A phenylalanine on a helix, surrounded by leucines, a valine and an alanine, marks the site considered here on a GreA/GreB family elongation factor from Pseudomonadota.

The target sequence is MSNESYQRPPIIVAEHEHERLTGLALSALDHTPGAVDLFAELSRAATMKTLPETVVSVGSVATFEFDGSFYRDYELVDPHRADIAQRRISVLTPVGAMLLGLSEGQSIGWVGPDERAHRVVVERVRPRGVNTNAAAT

The starting design, a 68-residue minibinder, is FMENFNEEDKKLIKEFLSFLGKKLKKVPKSKWEKESLKIFLKKAKGKSLREKEVIIKTFLYVRDLINQ

Folding the sequences together gives this model.
């Protein structure tokens, strides 16, 4: 049995990031596939002045599952810093937009332009750190 | 939905909804969300940032109606 689940859990975005990212999405609507996804998520987001460290934001390092594949320690970034080889995913991609505002343990599903269902499960979130307080190992 | 828009925005919204209604008659309901997105993006191309905002908000409103 398979459920096409596109349930969208509540998401949370910092107030100052909500304004900034909404403008980014609107500016990119003409030429960036993820811009609509980003705008849609921002339009339904709750805002807070400060976020728990377990909530994905631009600058967070997330470990997540996407469509059954596992992605470890990917940083969510603005488009100009995107580099998949360095594990930096743009917030203006469909996956990046759907990660935004999710908390650890949450998942989100959507239907892509290819009419296929996609799903992301957030396993772990940590802040990019100046920073990693942890000793390098 | 309409009450937060000025008269120019309302005119834009009404034009797009009328156009959308004509196009969706030819499309099964299972495809309405995707066709609506396609139409709104096509109509948003080259518009000002304010107009794009109005158009995408209209699409999201329509998507919510389709999914009720």
């Amino acid at each position: 049995m398979s459920n096409e689940s596109y349930q969208r859990p509540p998401i949370i975005v910092a107030e100052h990031e909500h304004e900034r990212l909404t403008g980014l999405a609107l500016s990119a609507l003409d030429h960036t596939p993820g811009a609509v996804d980003l705008f849609a998520e921002l339009s339904r987001a709750a805002t807070m002045k400060t976020l728990p460290e377990t909530v994905v934001s631009v600058g967070s390092v997330a470990t997540f599952e996407f469509d059954g594949s596992f992605y470890r320690d990917y940083e969510l970034v603005d488009p100009h810093r995107a580099d998949i080889a360095q594990r930096r995913i743009s917030v203006l991609t469909p996956v990046g937009a759907m990660l935004l505002g999710l908390s650890e343990g949450q998942s989100i599903g959507w239907v892509g332009p290819d009419e296929r269902a996609h799903r992301v499960v957030v396993e772990r979130v940590r802040p990019r750190g100046v920073n990693t307080n942890a000793a390098a190992t | 939905f309409m009450e937060n828009f000025n008269e120019e925005d309302k005119k834009l919204i009404k034009e797009f909804l009328s156009f959308l209604g004509k196009k969706l008659k030819k499309v099964p309901k299972s495809k309405w969300e995707k066709e609506s997105l396609k139409i709104f993006l096509k109509k948003a191309k080259g518009k000002s940032l304010r107009e794009k905002e109005v158009i995408i908000k209209t699409f999201l409103y329509v998507r919510d109606l389709i999914n009720q």

All structures are computed, and the effect of each change is inferred from how a model rates the interface, not from measurement. Every change is in the binder. Each variant is made from and compared with the current lead, initially the starting design.

Problem: What do Leu49Phe and Ile56Leu, both in helix 3, do to the design?

Solution: It ranks about the same, so neither is kept. Phe49 retains the leucine's contacts with target Leu26 and Ser27 and also reaches Gly23. Leu56 stays against target Val36 and Phe39 but leaves Leu29. The gain and loss may offset each other, or both may matter little.

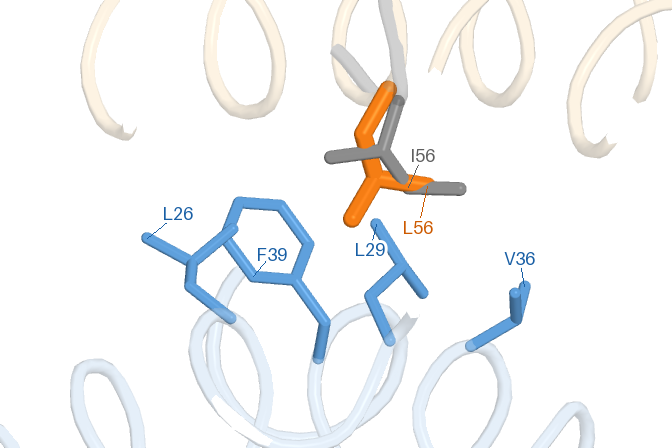
Ile56Leu, with the old side chain in gray, the new in orange, and target Leu26, Leu29, Val36 and Phe39 in blue. Dashes in these pictures mark polar contacts in a single prediction; the text counts only contacts that most of the models share.

Problem: How does Lys31Ser in helix 2 fare with Glu53Tyr in helix 3?

Solution: Predicted binding is essentially unchanged, and the current lead stays. Serine gives up the lysine's salt bridge to target Glu115, while tyrosine extends position 53 from target Leu26 to Phe39 as well. Either the bridge is dispensable or the ring compensates for it.

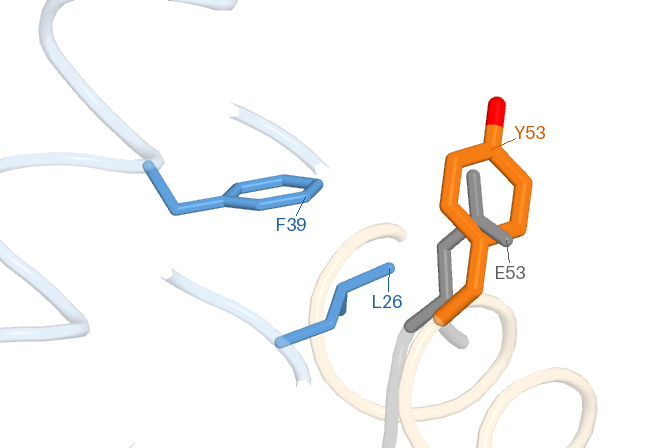
Glu53Tyr beside target Leu26 and Phe39.

Problem: What if Lys31Asn accompanies Lys57Leu in helix 3?

Solution: This variant is predicted to bind worse. Asn31 only grazes target Glu115, and Leu57 lies against target Phe39 as the lysine did. Since the previous variant loses the same salt bridge without penalty, suspicion falls on position 57, though neither change is isolated.

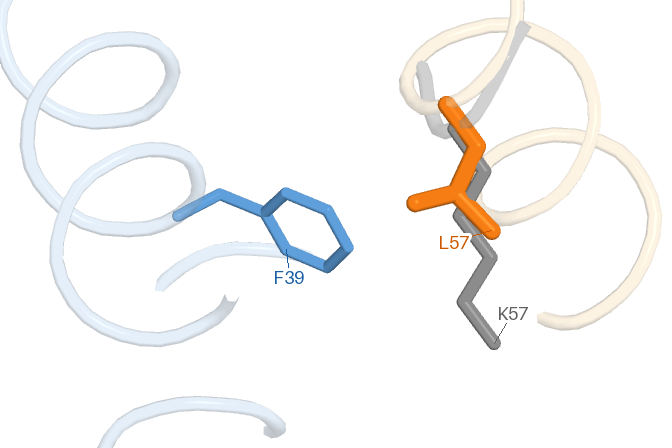
Lys57Leu beside target Phe39.

Problem: What follows from Lys34Arg in helix 2 and Leu60Phe in helix 3?

Solution: The pair is predicted to destabilize the complex greatly, leaving no reliable binding arrangement. In the current lead, Lys34 rests against target Glu115, and Leu60 against target Phe39 and Ala40. Arginine preserves the charge, so crowding by the new ring is a plausible but unproven cause.

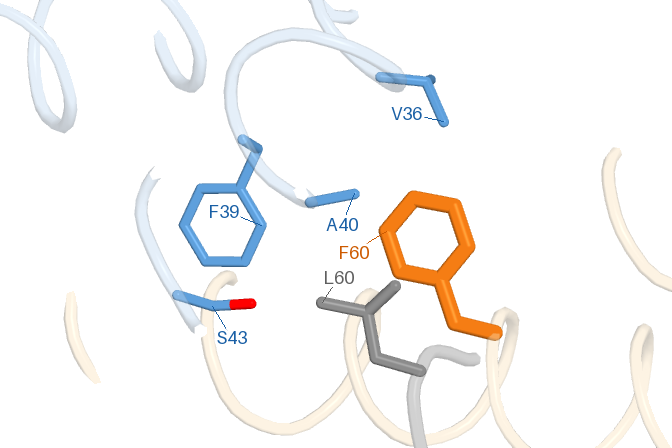
Leu60Phe with target Val36, Phe39, Ala40 and Ser43.

Problem: How does helix 3 respond to Lys52Met and Lys57Tyr?

Solution: The variant ranks far lower, and its placement is uncertain. Lys52 ordinarily lays its hydrocarbon stem on target Leu29 and pairs its charged tip with Asp30. Methionine can imitate only the stem. Tyrosine, meanwhile, puts a rigid ring where flexible Lys57 meets target Phe39.

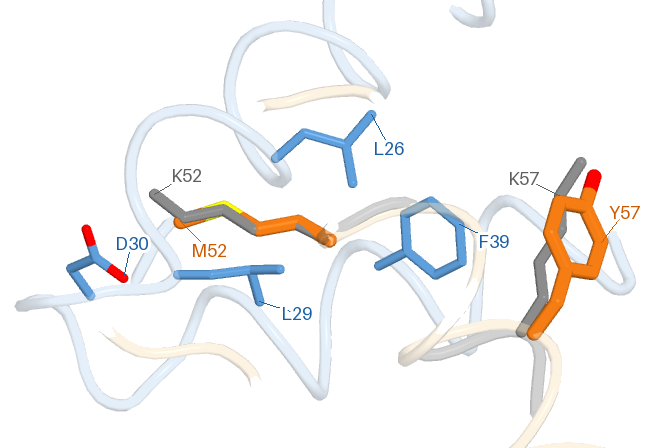
Lys52Met and Lys57Tyr, laid onto the earlier design's pose, with target Leu26, Leu29, Asp30 and Phe39.

Problem: What about Lys52Ser with Gly46Ile, in the loop before helix 3?

Solution: These changes are predicted to diminish binding sharply, and no dependable pose emerges. Serine is short and uncharged, a poor substitute for lysine at target Leu29 and Asp30. Gly46 skims that same aspartate, and a branched side chain there may strain the loop.

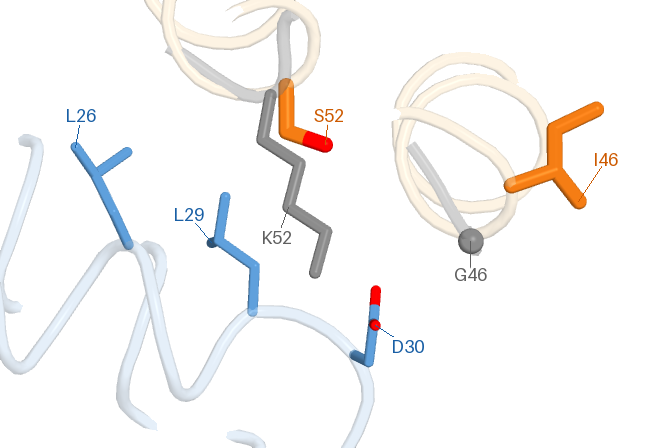
Lys52Ser and Gly46Ile, overlaid on the earlier pose, with target Leu26, Leu29 and Asp30.

Problem: Where does a variant with Lys34Ile and, in helix 3, Arg63Asp rank?

Solution: Far lower, with no clear docking position. Arg63 sits near the similarly charged target Arg8, so a reversal looks attractive on paper. But Lys34Ile also removes a positive side chain from beside target Glu115. The contacts do not reveal which change is responsible.

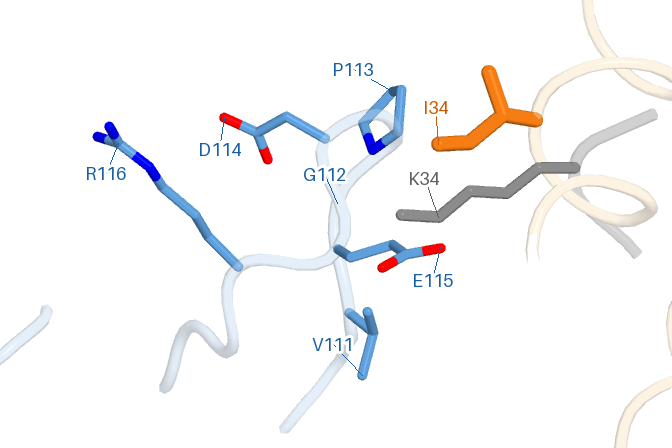
Lys34Ile with the target stretch from Val111 to Arg116.

Problem: What happens when Ile56Leu is paired with Trp32Gln in helix 2?

Solution: The variant is predicted to bind better and becomes the current lead, carrying both changes forward. Leu56 again keeps target Val36 and Phe39 while releasing Leu29, and neither residue at position 32 touches the target consistently. Contacts therefore do not explain the gain. The earlier neutral result with Ile56Leu hints at an indirect role for Gln32, but that variant also carries Leu49Phe.

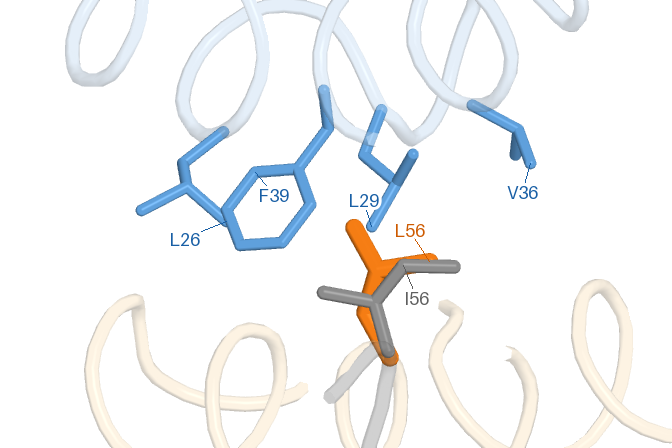
Ile56Leu among target Leu26, Leu29, Val36 and Phe39.

Problem: How do Glu53Leu and Leu56Ala affect this new lead?

Solution: They are predicted to destabilize the complex severely, and the binder cannot be placed with confidence. In the current lead, Glu53 leans on target Leu26 and Phe39, and Leu56 covers target Val36 and Phe39. Alanine probably leaves a hollow in this hydrophobic patch, although losing the glutamate may also matter.

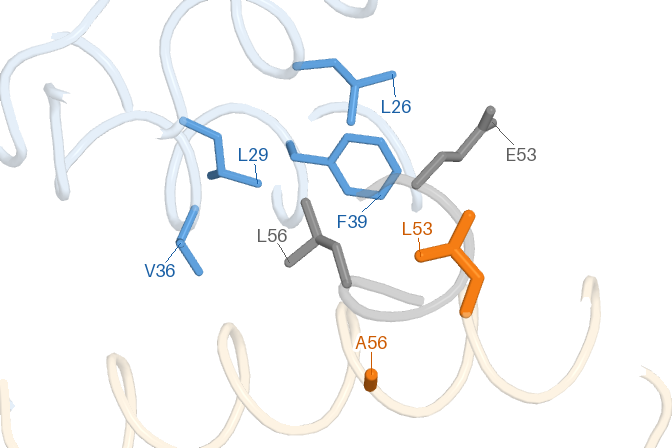
Leu56Ala and Glu53Leu, superimposed on the earlier pose, with target Leu26, Leu29, Val36 and Phe39.

Problem: What comes of Glu35Ile and Phe40Met, both in helix 2?

Solution: Together they are predicted to boost binding greatly, and both enter the current lead. Position 35 has no lasting target contact before or after. Phe40 presses on target Leu29 and Val36, whereas Met40 merely brushes Val36, and binder Leu41 now reaches Leu29. The slimmer methionine may let the helix settle differently, but the credit belongs to the pair.

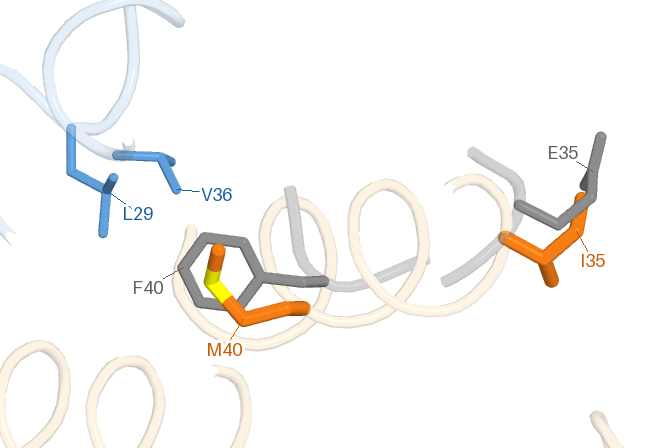
Phe40Met and Glu35Ile with target Leu29 and Val36.

Problem: What is the effect of Ala44Asn, at the end of helix 2, with Lys57Phe?

Solution: The variant is predicted to bind much worse. Ala44 hardly meets target Leu29 and Asp30, while Asn44 sits against Leu29. Phe57 keeps the lysine's contact with target Phe39. A polar amide may be costly against a leucine, or the ring may fit poorly. Added contact is evidently not enough.

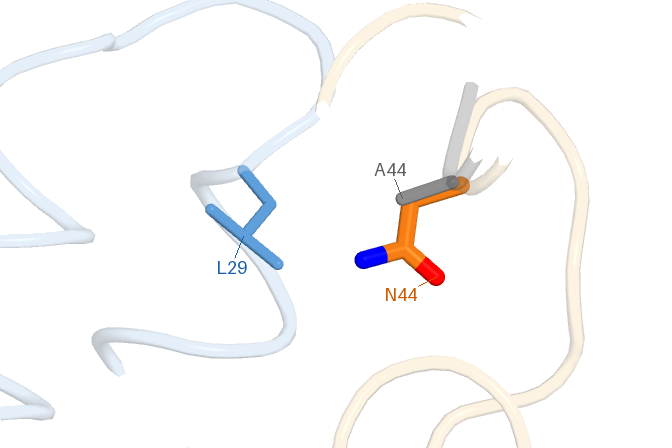
Ala44Asn beside target Leu29.

Problem: How do Met40Leu and the loop change Asn6Thr compare with the current lead?

Solution: They rank about level with it and are not adopted. Position 6 makes no persistent target contact either way. Leu40 engages target Val36 more fully than methionine does, with no evident benefit, suggesting that either side chain suits this spot.

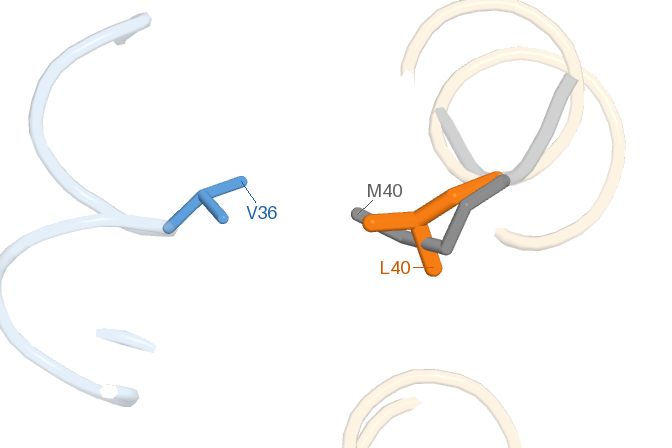
Met40Leu beside target Val36.

Problem: What do Leu41Ile in helix 2 and Leu49Tyr in helix 3 bring?

Solution: They are predicted to diminish binding substantially. Ile41 loses the leucine's hold on target Leu29, perhaps because it branches closer to the backbone. Tyr49 adds target Gly23 to the existing Leu26 contact. Binder Met40 now meets target Leu29 and binder Lys52 meets target Leu26, but these additions do not rescue the variant.

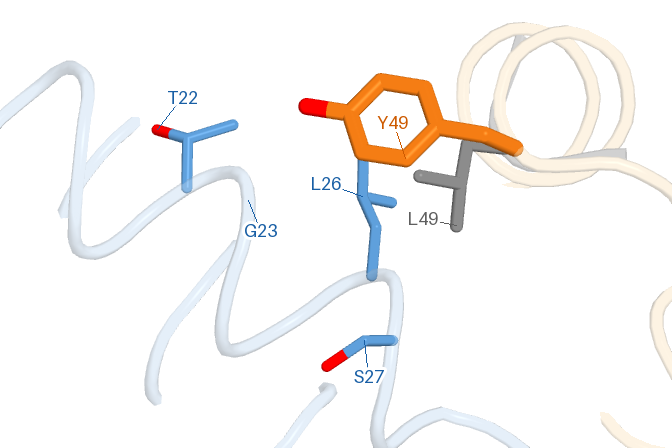
Leu49Tyr with target Thr22, Gly23, Leu26 and Ser27.

Problem: What if helix 3 takes two histidines, Lys52His and Leu56His?

Solution: The design ranks far lower and has no trustworthy pose. Leu56 in the current lead spans target Leu29, Val36 and Phe39, an oily surface unlikely to welcome a polar ring. Histidine is also shorter than Lys52 and mostly neutral, so it probably cannot sustain the salt bridge to target Asp30.

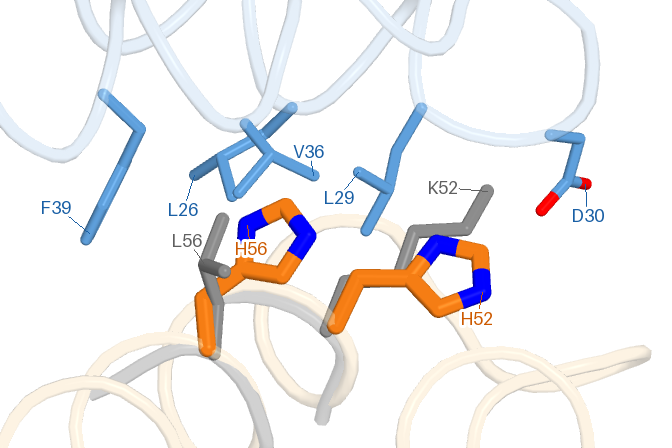
Leu56His and Lys52His, laid onto the earlier pose, with target Leu26, Leu29, Asp30, Val36 and Phe39.

Problem: How does Ala44Leu fare with Asn67His, near the end of helix 3?

Solution: The combination is predicted to destabilize the complex strongly. Leu44 gains a firm contact with target Leu29, and both His67 and binder Arg63 newly engage target Tyr6, the arginine with a hydrogen bond. However, binder Leu41 and Lys52 come off Leu29, and binder Gly46 loses its backbone hydrogen bond to target Asp30. The larger residue at 44 may be displacing its neighbors.

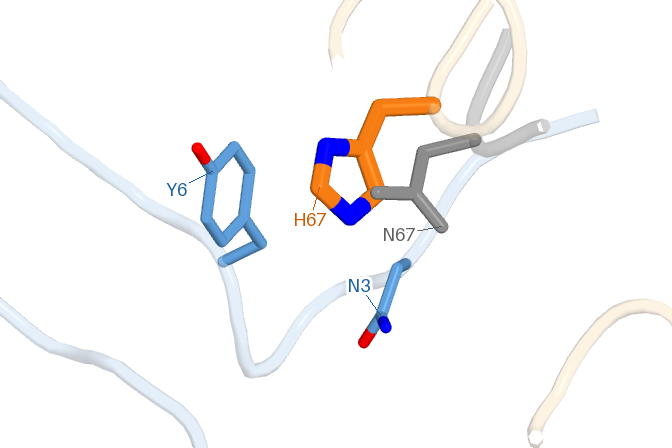
Asn67His with target Asn3 and Tyr6.

Problem: What results from Leu41Trp together with Phe59Ser in helix 3?

Solution: This variant is predicted to bind far worse, and its orientation is unresolved. Tryptophan may be too bulky for the place Leu41 occupies against target Leu29. Phe59 only skirts target Val36, but serine could remove support within the binder's own fold.

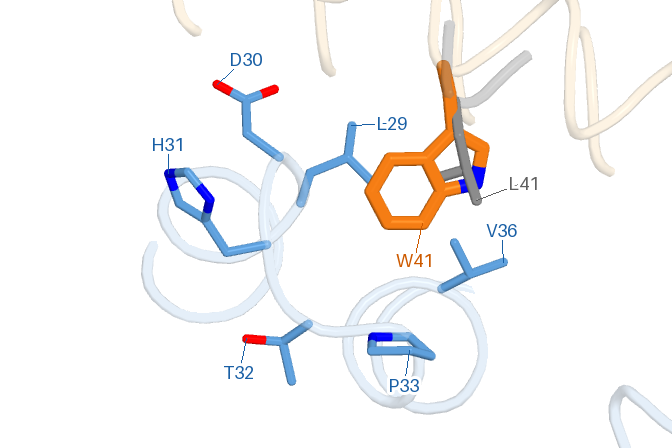
Leu41Trp with target Leu29 through Pro33, and Val36.

Problem: How do Ala44Lys and Lys52His act together?

Solution: Predicted binding falls steeply, and no convincing arrangement appears. Ala44 lies at the fringe of target Leu29 and Asp30, the residues that Lys52 engages. Moving the lysine to 44 apparently does not replace it at 52, and may add crowding.

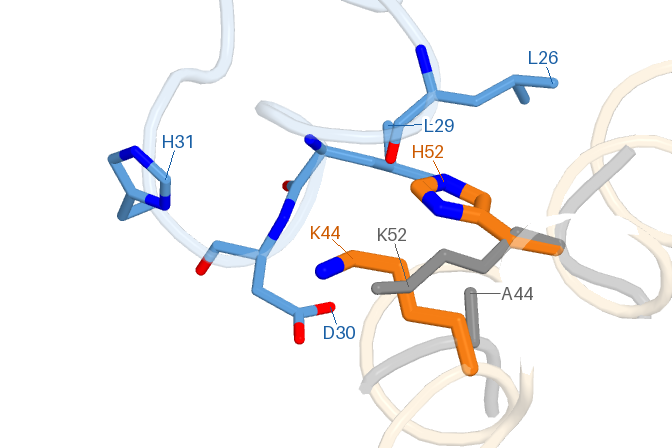
Lys52His and Ala44Lys, overlaid on the earlier pose, with target Leu26, Leu29, Asp30 and His31.

Problem: What does Ala44Leu do when its partner is Lys57Ile?

Solution: The pair ranks far lower, with a pose too uncertain to read. It adds bulk near target Leu29 and Asp30 and replaces the lysine lying along target Phe39. Every variant that enlarges Ala44 or replaces Lys57 ranks lower, suggesting that both are sensitive, though neither is changed alone.

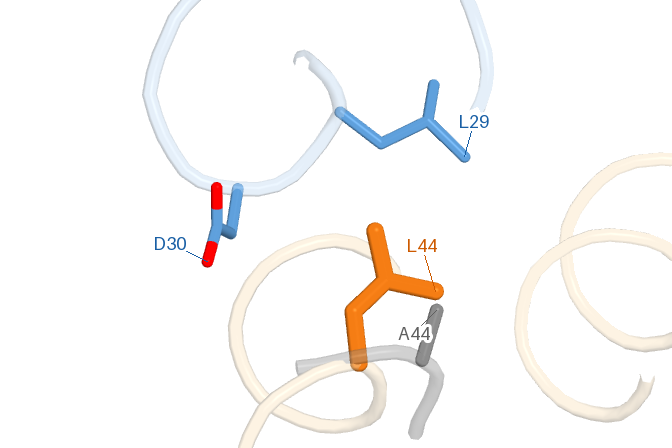
Ala44Leu beside target Leu29 and Asp30.

Problem: What happens with Leu49Gln and the loop change Lys47Met?

Solution: The variant is predicted to bind much worse. Gln49 still touches target Leu26, and position 47 has no regular target contact in either form, yet binder Gly46 loses its backbone hydrogen bond to target Asp30. The loop may shift, and polar glutamine is probably a poorer partner for Leu26.

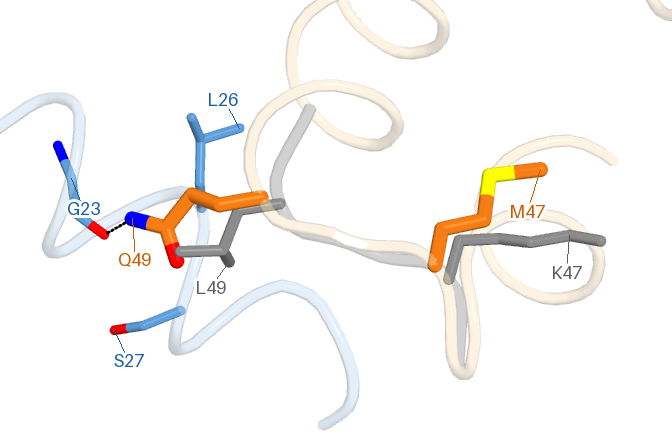
Leu49Gln and Lys47Met with target Gly23, Leu26 and Ser27.

The best design overall carries Trp32Gln, Glu35Ile, Phe40Met and Ile56Leu. It ranks far higher than the start, and its interface is predicted with confidence.

Its sequence is FMENFNEEDKKLIKEFLSFLGKKLKKVPKSKQEKISLKIMLKKAKGKSLREKEVILKTFLYVRDLINQ

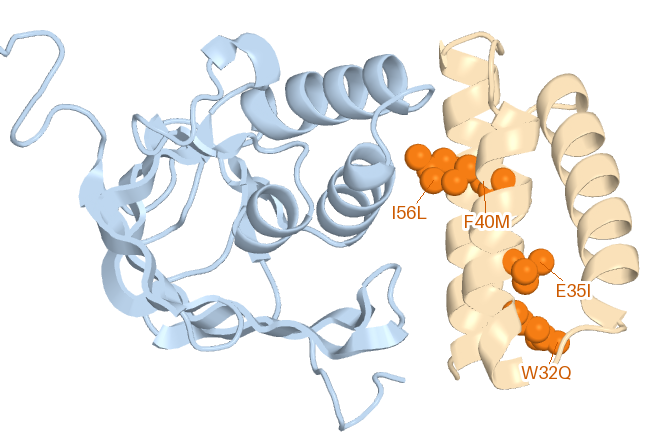
The whole final complex, with the target in pale blue, the binder in pale orange, and side chains that differ from the start as orange spheres.

The predictions favor a binder that covers the target's hydrophobic patch with medium-sized aliphatic side chains. Binder Leu56 sits centrally on target Leu29, Val36 and Phe39. Around it, binder Leu37, Leu41 and Leu49 meet target Val36, Leu29 and Leu26 respectively, and binder Leu60 meets target Phe39 and Ala40. Binder Glu53 and Lys57 also flank Phe39, presumably through their hydrocarbon stems. Target Asp30 is best served by a lysine at 52 for the salt bridge and a glycine at 46 for the backbone hydrogen bond, with binder Lys45 alongside. Methionine or leucine suits position 40, in the company of Gln32 and Ile35, and the initial salt bridge to target Glu115 appears unnecessary.

Because the changes come in pairs, each individual warning is an inference. The predictions disfavor enlarging Ala44, replacing Lys52 or Lys57, reshaping Leu41, putting a small or polar residue at 56, adding a polar group at 49, or placing an aromatic ring at 60. They favor preserving the fit around target Leu29, Asp30 and Phe39 over collecting new contacts at the edges of the site.